The target was a DUF4939 domain-containing protein from Fusarium, possibly a single domain of it. The binder, an antibody Fv, met it at an acidic stretch of loop and helix and at a smaller neighbouring patch.

Target sequence: MMAEVQQLRTTIRNLQAQMNARPAATTNEGSNERDLGEALKPPKPEPFRGQAADVIPFLTRMKAHFRLYKNKLNTPTKKLLYTASLIQGDAKDWFEPILRDFLENDEEAQDQDTQNIFGNWDNFEQVLKDNFGVVNEE

Starting design: VH: EVQLVESGGGLVQPGGSLKLSCAASGFMFSDYAINWVRQAPGKGLEWVARIASIAYDSDTYYADSVKDRFTISRDDSKNTAYLQMNNLKTEDTAVYYCARFPRDDDDDSEYWGQGTLVTVSS VL: QTVVTQEPSLTVSPGGTVTLTCGSSTGAFTDGHRVNWVQQKPGQAPRGLIGSTNNRLSGTPARFSGSLLGGKAALTLSGVQPEDEAEYYCLLLLKFEKVFGGGTKLTVL

A model of the two together, with the target as the first chain:
Amino acid sequence: MMAEVQQLRTTIRNLQAQMNARPAATTNEGSNERDLGEALKPPKPEPFRGQAADVIPFLTRMKAHFRLYKNKLNTPTKKLLYTASLIQGDAKDWFEPILRDFLENDEEAQDQDTQNIFGNWDNFEQVLKDNFGVVNEE
Amino acid sequence: EVQLVESGGGLVQPGGSLKLSCAASGFMFSDYAINWVRQAPGKGLEWVARIASIAYDSDTYYADSVKDRFTISRDDSKNTAYLQMNNLKTEDTAVYYCARFPRDDDDDSEYWGQGTLVTVSS
Amino acid sequence: QTVVTQEPSLTVSPGGTVTLTCGSSTGAFTDGHRVNWVQQKPGQAPRGLIGSTNNRLSGTPARFSGSLLGGKAALTLSGVQPEDEAEYYCLLLLKFEKVFGGGTKLTVL
Repeated sequence: MMAEVQQLRTTIRNLQAQMNARPAATTNEGSNERDLGEALKPPKPEPFRGQAADVIPFLTRMKAHFRLYKNKLNTPTKKLLYTASLIQGDAKDWFEPILRDFLENDEEAQDQDTQNIFGNWDNFEQVLKDNFGVVNEE
Repeated sequence: EVQLVESGGGLVQPGGSLKLSCAASGFMFSDYAINWVRQAPGKGLEWVARIASIAYDSDTYYADSVKDRFTISRDDSKNTAYLQMNNLKTEDTAVYYCARFPRDDDDDSEYWGQGTLVTVSS
Repeated sequence: QTVVTQEPSLTVSPGGTVTLTCGSSTGAFTDGHRVNWVQQKPGQAPRGLIGSTNNRLSGTPARFSGSLLGGKAALTLSGVQPEDEAEYYCLLLLKFEKVFGGGTKLTVL
């Protein structure tokens, strides 16, 4: 117990030291490392078009994409702006007013639905499941 | 109980600098934007700056009158927002308030501090 | 820069009704605009009354209502009380800035 905690703290300290040793110009944005996706250049994720069977696969693809671009897509707002380009078909009709509110109003002037979605990825997932998903999803 | 407490006001000469603090308690500070608003003696309210919540990348916005001289920042680990004021002018003399405006169209809450006086005088 | 204009002063008798208005130099307000209302009594910090044009904030008496009226934001006080004597500011919420009006001094007598 004590030795494991001390080793974990040492590991954390070493990771923090590595992050602090980076050039100052690259720390303004939180990280100076290139995303793995910039090297691998995976194909763009398949769009979601509103089919209930596609909800979970779509969300899975998006989360995998965010791990490949963890520095570039490191906030809920950036994740949702990227995801907006992949919402099409019947799903686009539902999402368009929310996106418009986000783009045209500042944070303190947006509808609650818009803030809930753009402010927290887990909220977006739940709203997508509620609007397009099936009962008892697997 | 939600509280906002400003500090760091005082007397400073033109061209000088001053840093204000807004210490927050009673709410999840990182979930909210923080605004600075000032009121010159005998005058109305003037919005100065805003820093967005962490979910909105803590983006900053400034009134034209203070742009390039003032910098708003936040330290979410200390529940504190700051206003760094540089190249101060006599027209910056005011009581400075920090405020938490309603977060969205369904939020029914708004909070203000009691203010801190900044006097810019030769 | 956007200028937001309010009546400099208004007078109302106790129990009366008064409407304060808030207009923009850039044109008429529409239902896509968001306007907040703030009350300030002498020697005190401001207090929020109305958010998002018509949303009464917690603790705001029911006699206060916000609306859009004739291309302006409006704050209507019905059944005015002596403690409503104060200065009232509207705050226009724009995409990248917020703009206070000049304030309306309400006198109750």

Binder residues are marked HC (heavy chain) or LC (light chain) and numbered sequentially along each chain; unmarked residues are the target's. The site centred on Asp106, Glu107 and Glu108, with Phe102, Gln110, Asp111, Gln112 and Gln115 around them and the smaller patch at Thr75 to Lys78. The structures and binding effects described here, however plausible, were computed rather than measured.

## Variant 1: HC D57L

HC Asp57, in CDR-H2, lay against Thr75 and hydrogen-bonded to it. When leucine was tried, predicted binding dropped. No reliable pose emerged, but leucine's side chain cannot hydrogen-bond, which probably mattered beside a threonine. The start remained the working design.

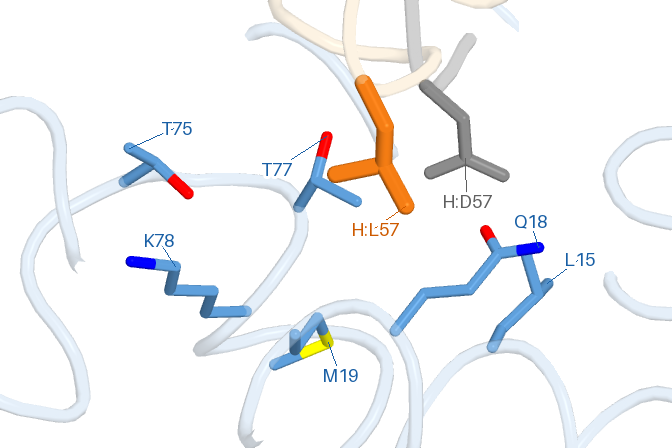
HC D57L near Thr75, Thr77 and Lys78, with the old side chain gray, the new one orange and target residues blue. Each close-up shows one of several predicted models, with close polar atoms joined by dashes; the text counts only contacts that most of the models share.

## Variant 2: HC R103Y

HC Arg103, in CDR-H3, touched Gln115 and bonded to it through its own backbone. Computationally, the binder carrying tyrosine bound less well than the working design. Its placement was uncertain, though giving up a positive charge near an acidic surface was a plausible cost.

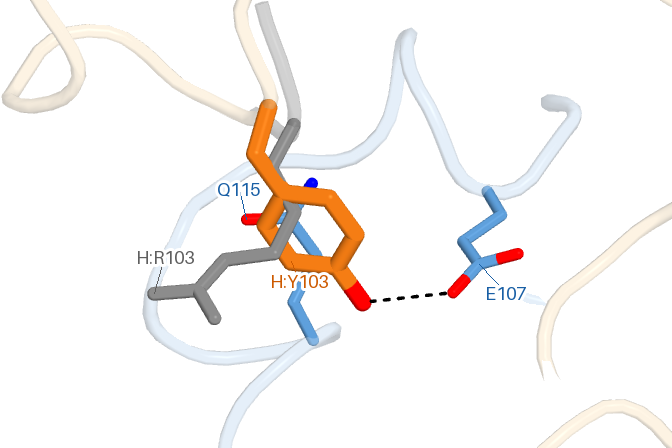
HC R103Y beside Glu107 and Gln115.

## Variant 3: HC A33V

HC Ala33, in CDR-H1, rested on Glu108. For the valine variant, the predicted result was a gain in binding, and it became the working design. Valine reached Glu107 as well as Glu108, suggesting that its small branched side chain filled spare room. Elsewhere, CDR-H2 picked up contacts and CDR-H3 shed some.

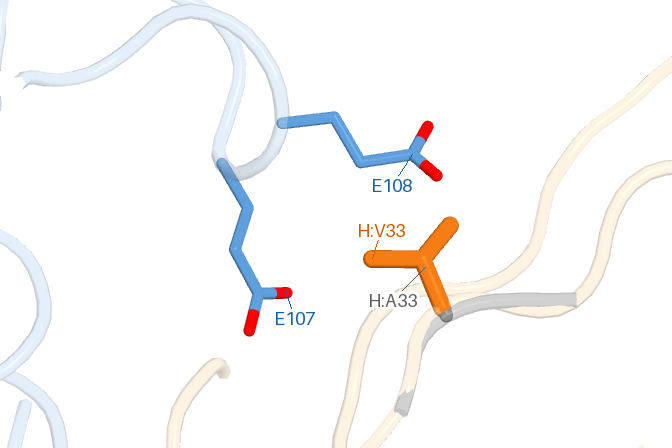
HC A33V with Glu107 and Glu108, the old binder overlaid on the new pose.

## Variant 4: HC A55G

HC Ala55 touched Pro76 and Gly119, while its backbone bonded to Thr77. With glycine, modelled binding held about steady, and alanine stayed. Glycine kept a backbone bond to Thr77 but lost the packing; HC Tyr56 now touched Gly119, perhaps partly compensating.

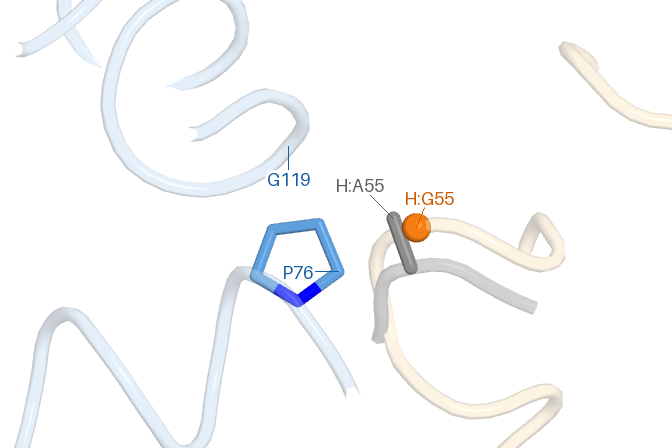
HC A55G beside Pro76 and Gly119.

## Variant 5: HC S53H

HC Ser53, in CDR-H2, hydrogen-bonded to Glu107 through both backbone and side chain. The binder carrying histidine was computed to bind far worse than the working design. It gave no dependable pose; the ring was probably too bulky for a space suited to a hydroxyl.

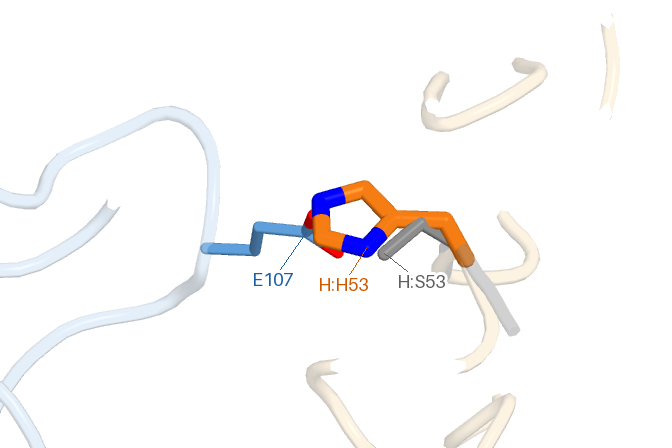
HC S53H with Glu107, the variant overlaid on the earlier pose.

## Variant 6: HC I54K and HC D106N

HC Ile54 only grazed Thr75, and HC Asp106 hydrogen-bonded to Gln112. Together the replacements gave a predicted gain in binding, and both were carried forward. HC Lys54 still only brushed Thr75, while HC Asn106 kept the bond and also settled against Gln112. Each made the binder's net charge more positive, which may have suited the acidic site, but neither was tested alone.

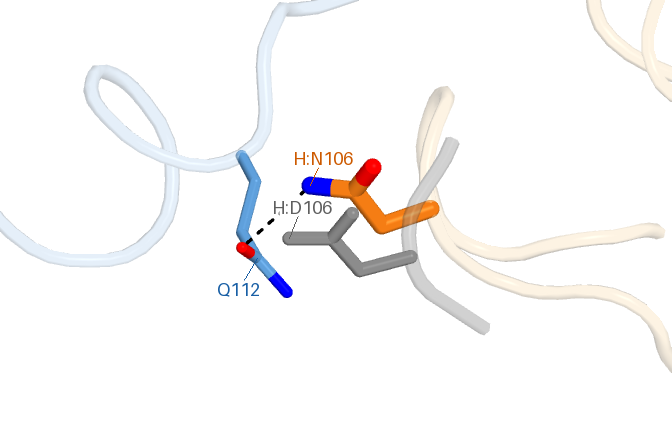
HC D106N beside Gln112.

## Variant 7: HC S53A

This replacement removed the hydroxyl that HC Ser53 offered to Glu107. Binding dropped, according to the model. Only the backbone bond survived, suggesting that small size was not enough and the hydroxyl itself contributed.

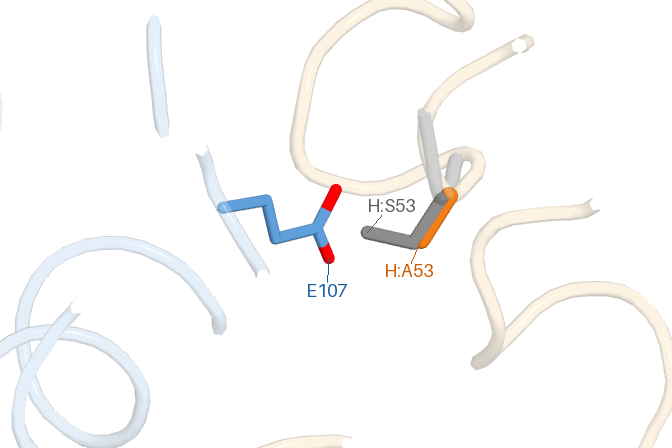
HC S53A with Glu107, the old binder overlaid on the new pose.

## Variant 8: HC P102E

HC Pro102 made only glancing contact with Glu108. Computationally, the glutamate variant bound unfavorably compared with the working design. Glutamate found no lasting partner, and neighbouring contacts with Gln115 rearranged. Added negative charge or the loss of proline's stiffness in CDR-H3 could have been responsible.

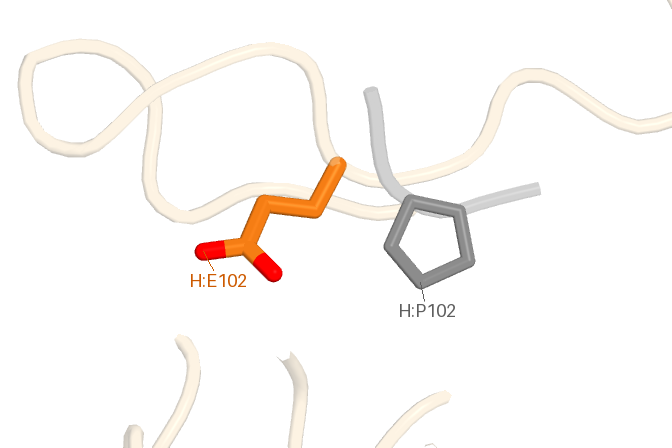
HC P102E, with no target residue near enough to draw.

## Variant 9: HC Y56S

HC Tyr56, in CDR-H2, lay against Thr77, Phe102, Glu107 and Gln110, and hydrogen-bonded to Gln110. For serine, the predicted result was a large loss of binding. The complex could not be placed with confidence; serine was presumably too short to span the surface that the ring had covered.

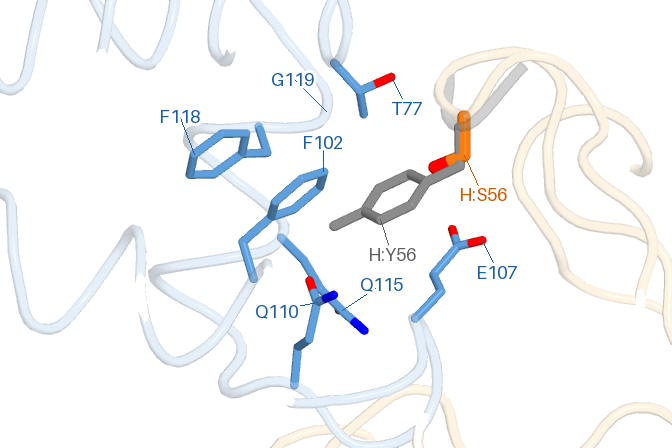
HC Y56S overlaid on the earlier pose, near Thr77, Phe102, Glu107 and Gln110.

## Variant 10: HC Y56S and HC R103H

The same serine replacement was paired with histidine in place of HC Arg103, whose backbone bonded to Gln115. Modelled binding fell steeply, again without a trustworthy pose. Losing the tyrosine had already caused a large fall alone, so histidine's share could not be judged.

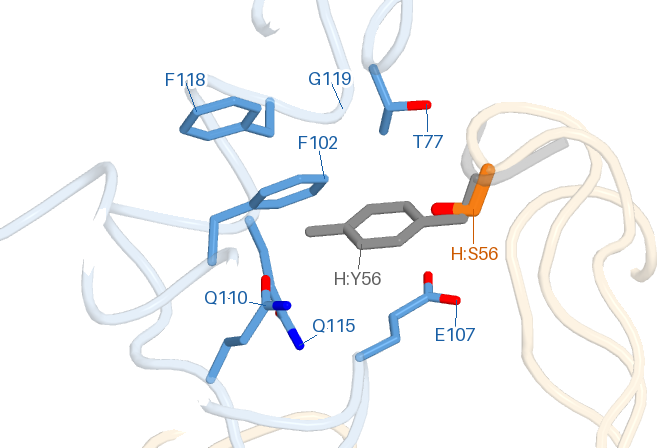
HC Y56S from the paired variant, overlaid on the earlier pose near Phe102, Glu107 and Gln110.

## Variant 11: HC F101A

HC Phe101, in CDR-H3, pressed against Glu108. Computationally, the binder carrying alanine bound far less well than the working design. No pose was convincing, but removing the ring likely left a hollow beside Glu108, whose side-chain carbons offered a surface for packing.

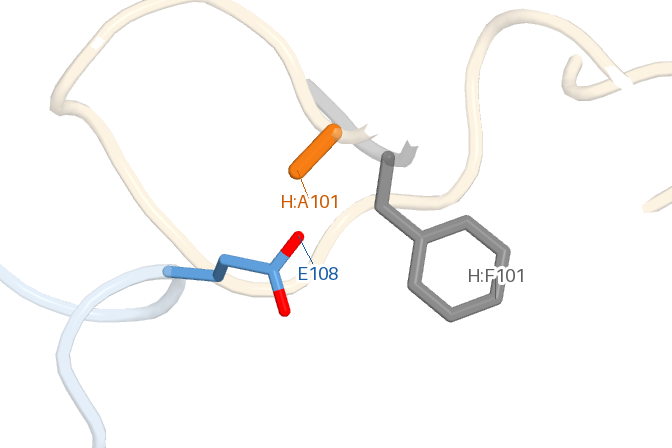
HC F101A with Glu108, the variant overlaid on the earlier pose.

## Variant 12: HC Y56E

Glutamate replaced HC Tyr56, the ring spanning Thr77, Phe102, Glu107 and Gln110. The result was a large predicted loss of binding. Glutamate still touched Phe102 and Glu107 but gave up Thr77 and Gln110. Its charge sat close to that of Glu107, probably adding repulsion to the lost packing.

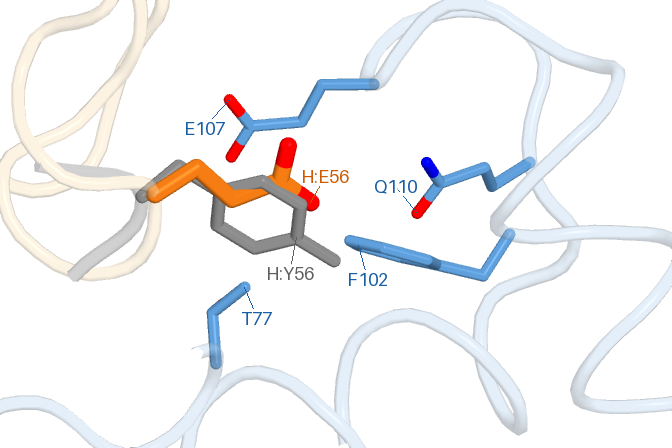
HC Y56E with Thr77, Phe102, Glu107 and Gln110, the old binder overlaid on the new pose.

## Variant 13: HC V33R

HC Val33 nestled against Glu107 and Glu108. When arginine was tried, predicted binding dropped sharply. Arginine formed salt bridges with both glutamates, yet HC Asn35 and HC Phe101 lost their hold on Glu108, and HC Ser53 lost its backbone bond to Glu107. The long side chain apparently disrupted more than its complementary charge could repay.

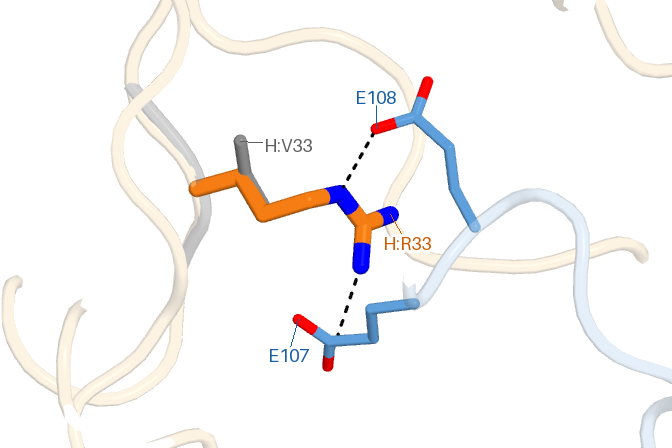
HC V33R with Glu107 and Glu108, the old binder overlaid on the new pose.

## Variant 14: HC Y56N

Asparagine took the place of HC Tyr56, which had covered Phe102 and its neighbours and bonded to Gln110. This binder was computed to bind far worse than the working design. The pose shifted, with asparagine bonding to Asn105 and the Asp106 backbone and touching Ala109. These new contacts seemingly could not replace a broad aromatic face.

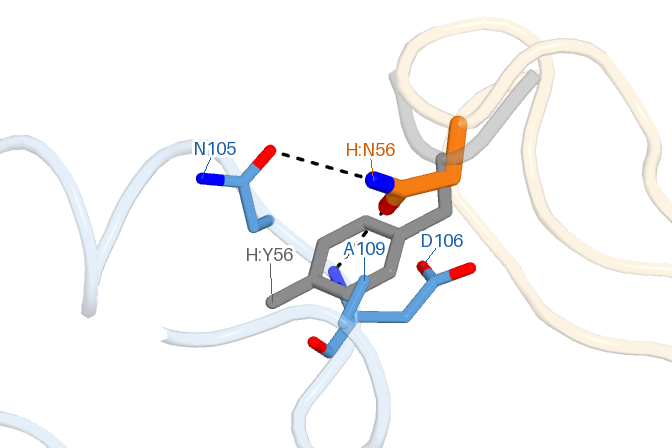
HC Y56N with Asn105, Asp106 and Ala109, the old binder overlaid on the new pose.

## Variant 15: LC L94Y

LC Leu94, in CDR-L3, had no persistent contact with the target. For tyrosine, the predicted result was a large gain in binding, and the replacement was kept. Tyrosine made no steady contact either, so the contacts did not explain the gain. An effect on loop shape was possible but unproven.

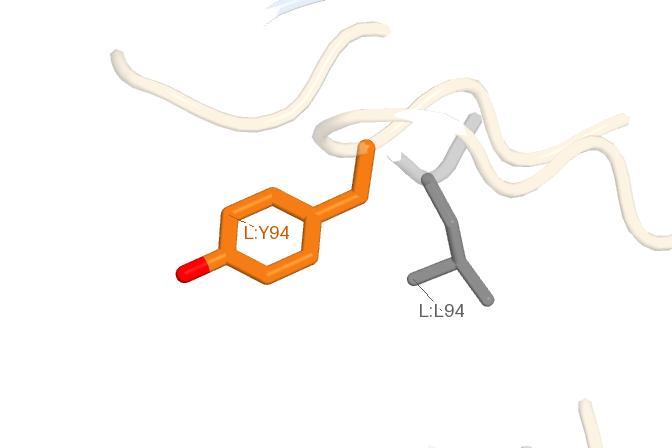
LC L94Y, with no target residue near enough to draw.

## Variant 16: HC A55G

Glycine was tried in the updated working design, where HC Ala55 still touched Pro76 and Gly119 and bonded to Thr77. Modelled binding dropped. As in variant 4, a backbone bond to Thr77 remained, the packing vanished and HC Tyr56 reached Gly119. The methyl group's value seemed to depend on context, for reasons the contacts left unclear.

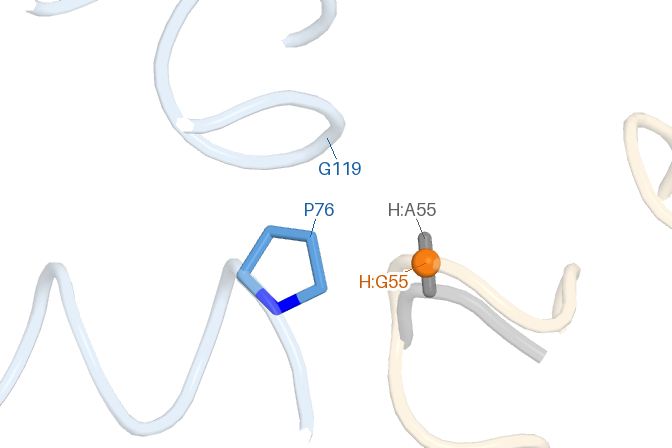
HC A55G with Pro76 and Gly119.

## Variant 17: HC D104N

HC Asp104, in CDR-H3, leaned on Gln112. Computationally, the binder carrying asparagine bound favorably compared with the working design, and it was kept. Asparagine retained that contact and hydrogen-bonded to Gln115, while HC Arg103 gained a salt bridge to Glu107. The amide supplied a hydrogen-bond donor, and removing the charge may have freed the adjacent arginine.

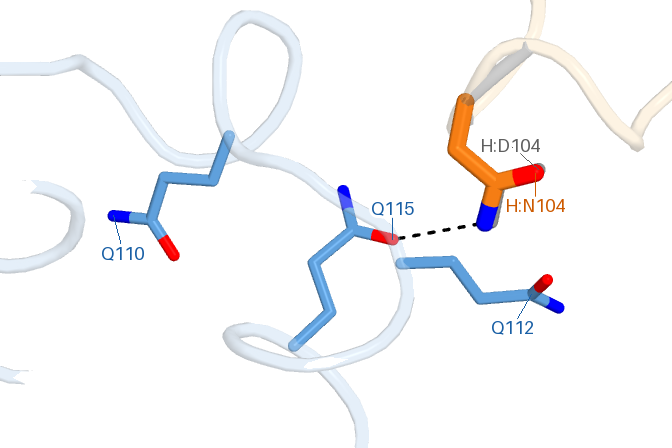
HC D104N with Gln110, Gln112 and Gln115, the old binder overlaid on the new pose.

## What the predictions favored

Variant 17 was the best overall and was predicted to bind far better than the start, with a confidently modelled interface. It carried HC A33V, HC I54K, HC D104N, HC D106N and LC L94Y.

Final design: VH: EVQLVESGGGLVQPGGSLKLSCAASGFMFSDYVINWVRQAPGKGLEWVARIASKAYDSDTYYADSVKDRFTISRDDSKNTAYLQMNNLKTEDTAVYYCARFPRNDNDDSEYWGQGTLVTVSS VL: QTVVTQEPSLTVSPGGTVTLTCGSSTGAFTDGHRVNWVQQKPGQAPRGLIGSTNNRLSGTPARFSGSLLGGKAALTLSGVQPEDEAEYYCLLLYKFEKVFGGGTKLTVL

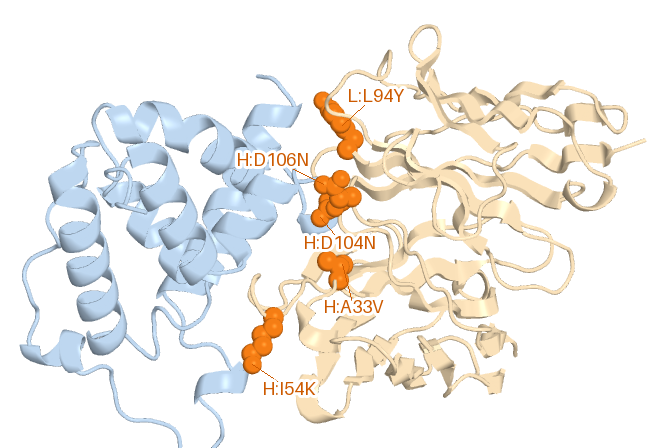
The whole final complex, with the target pale blue, the binder pale orange and side chains that differ from the start as orange spheres.

The predictions favored a close fit around Glu107 and Glu108: a small branched side chain at HC 33, a small hydroxyl at HC 53, and aromatic rings at HC 56 and HC 101. At the Thr75 patch, HC Asp57 was preferred to leucine, and HC Ala55 matched or beat glycine. CDR-H3 did best with HC Arg103 and neutral amides facing Gln112 and Gln115, although HC Asn106 was only tested alongside HC Lys54. Tyrosine was strongly favored at LC 94 without steady target contact. HC Arg50, LC Arg34 and LC Lys98 formed salt bridges to the site's acids but were never varied.

The predictions argued against adding negative charge near this site, stripping out the aromatic rings, or crowding Glu107 and Glu108 with bulky side chains at HC 33 or HC 53, even one of complementary charge.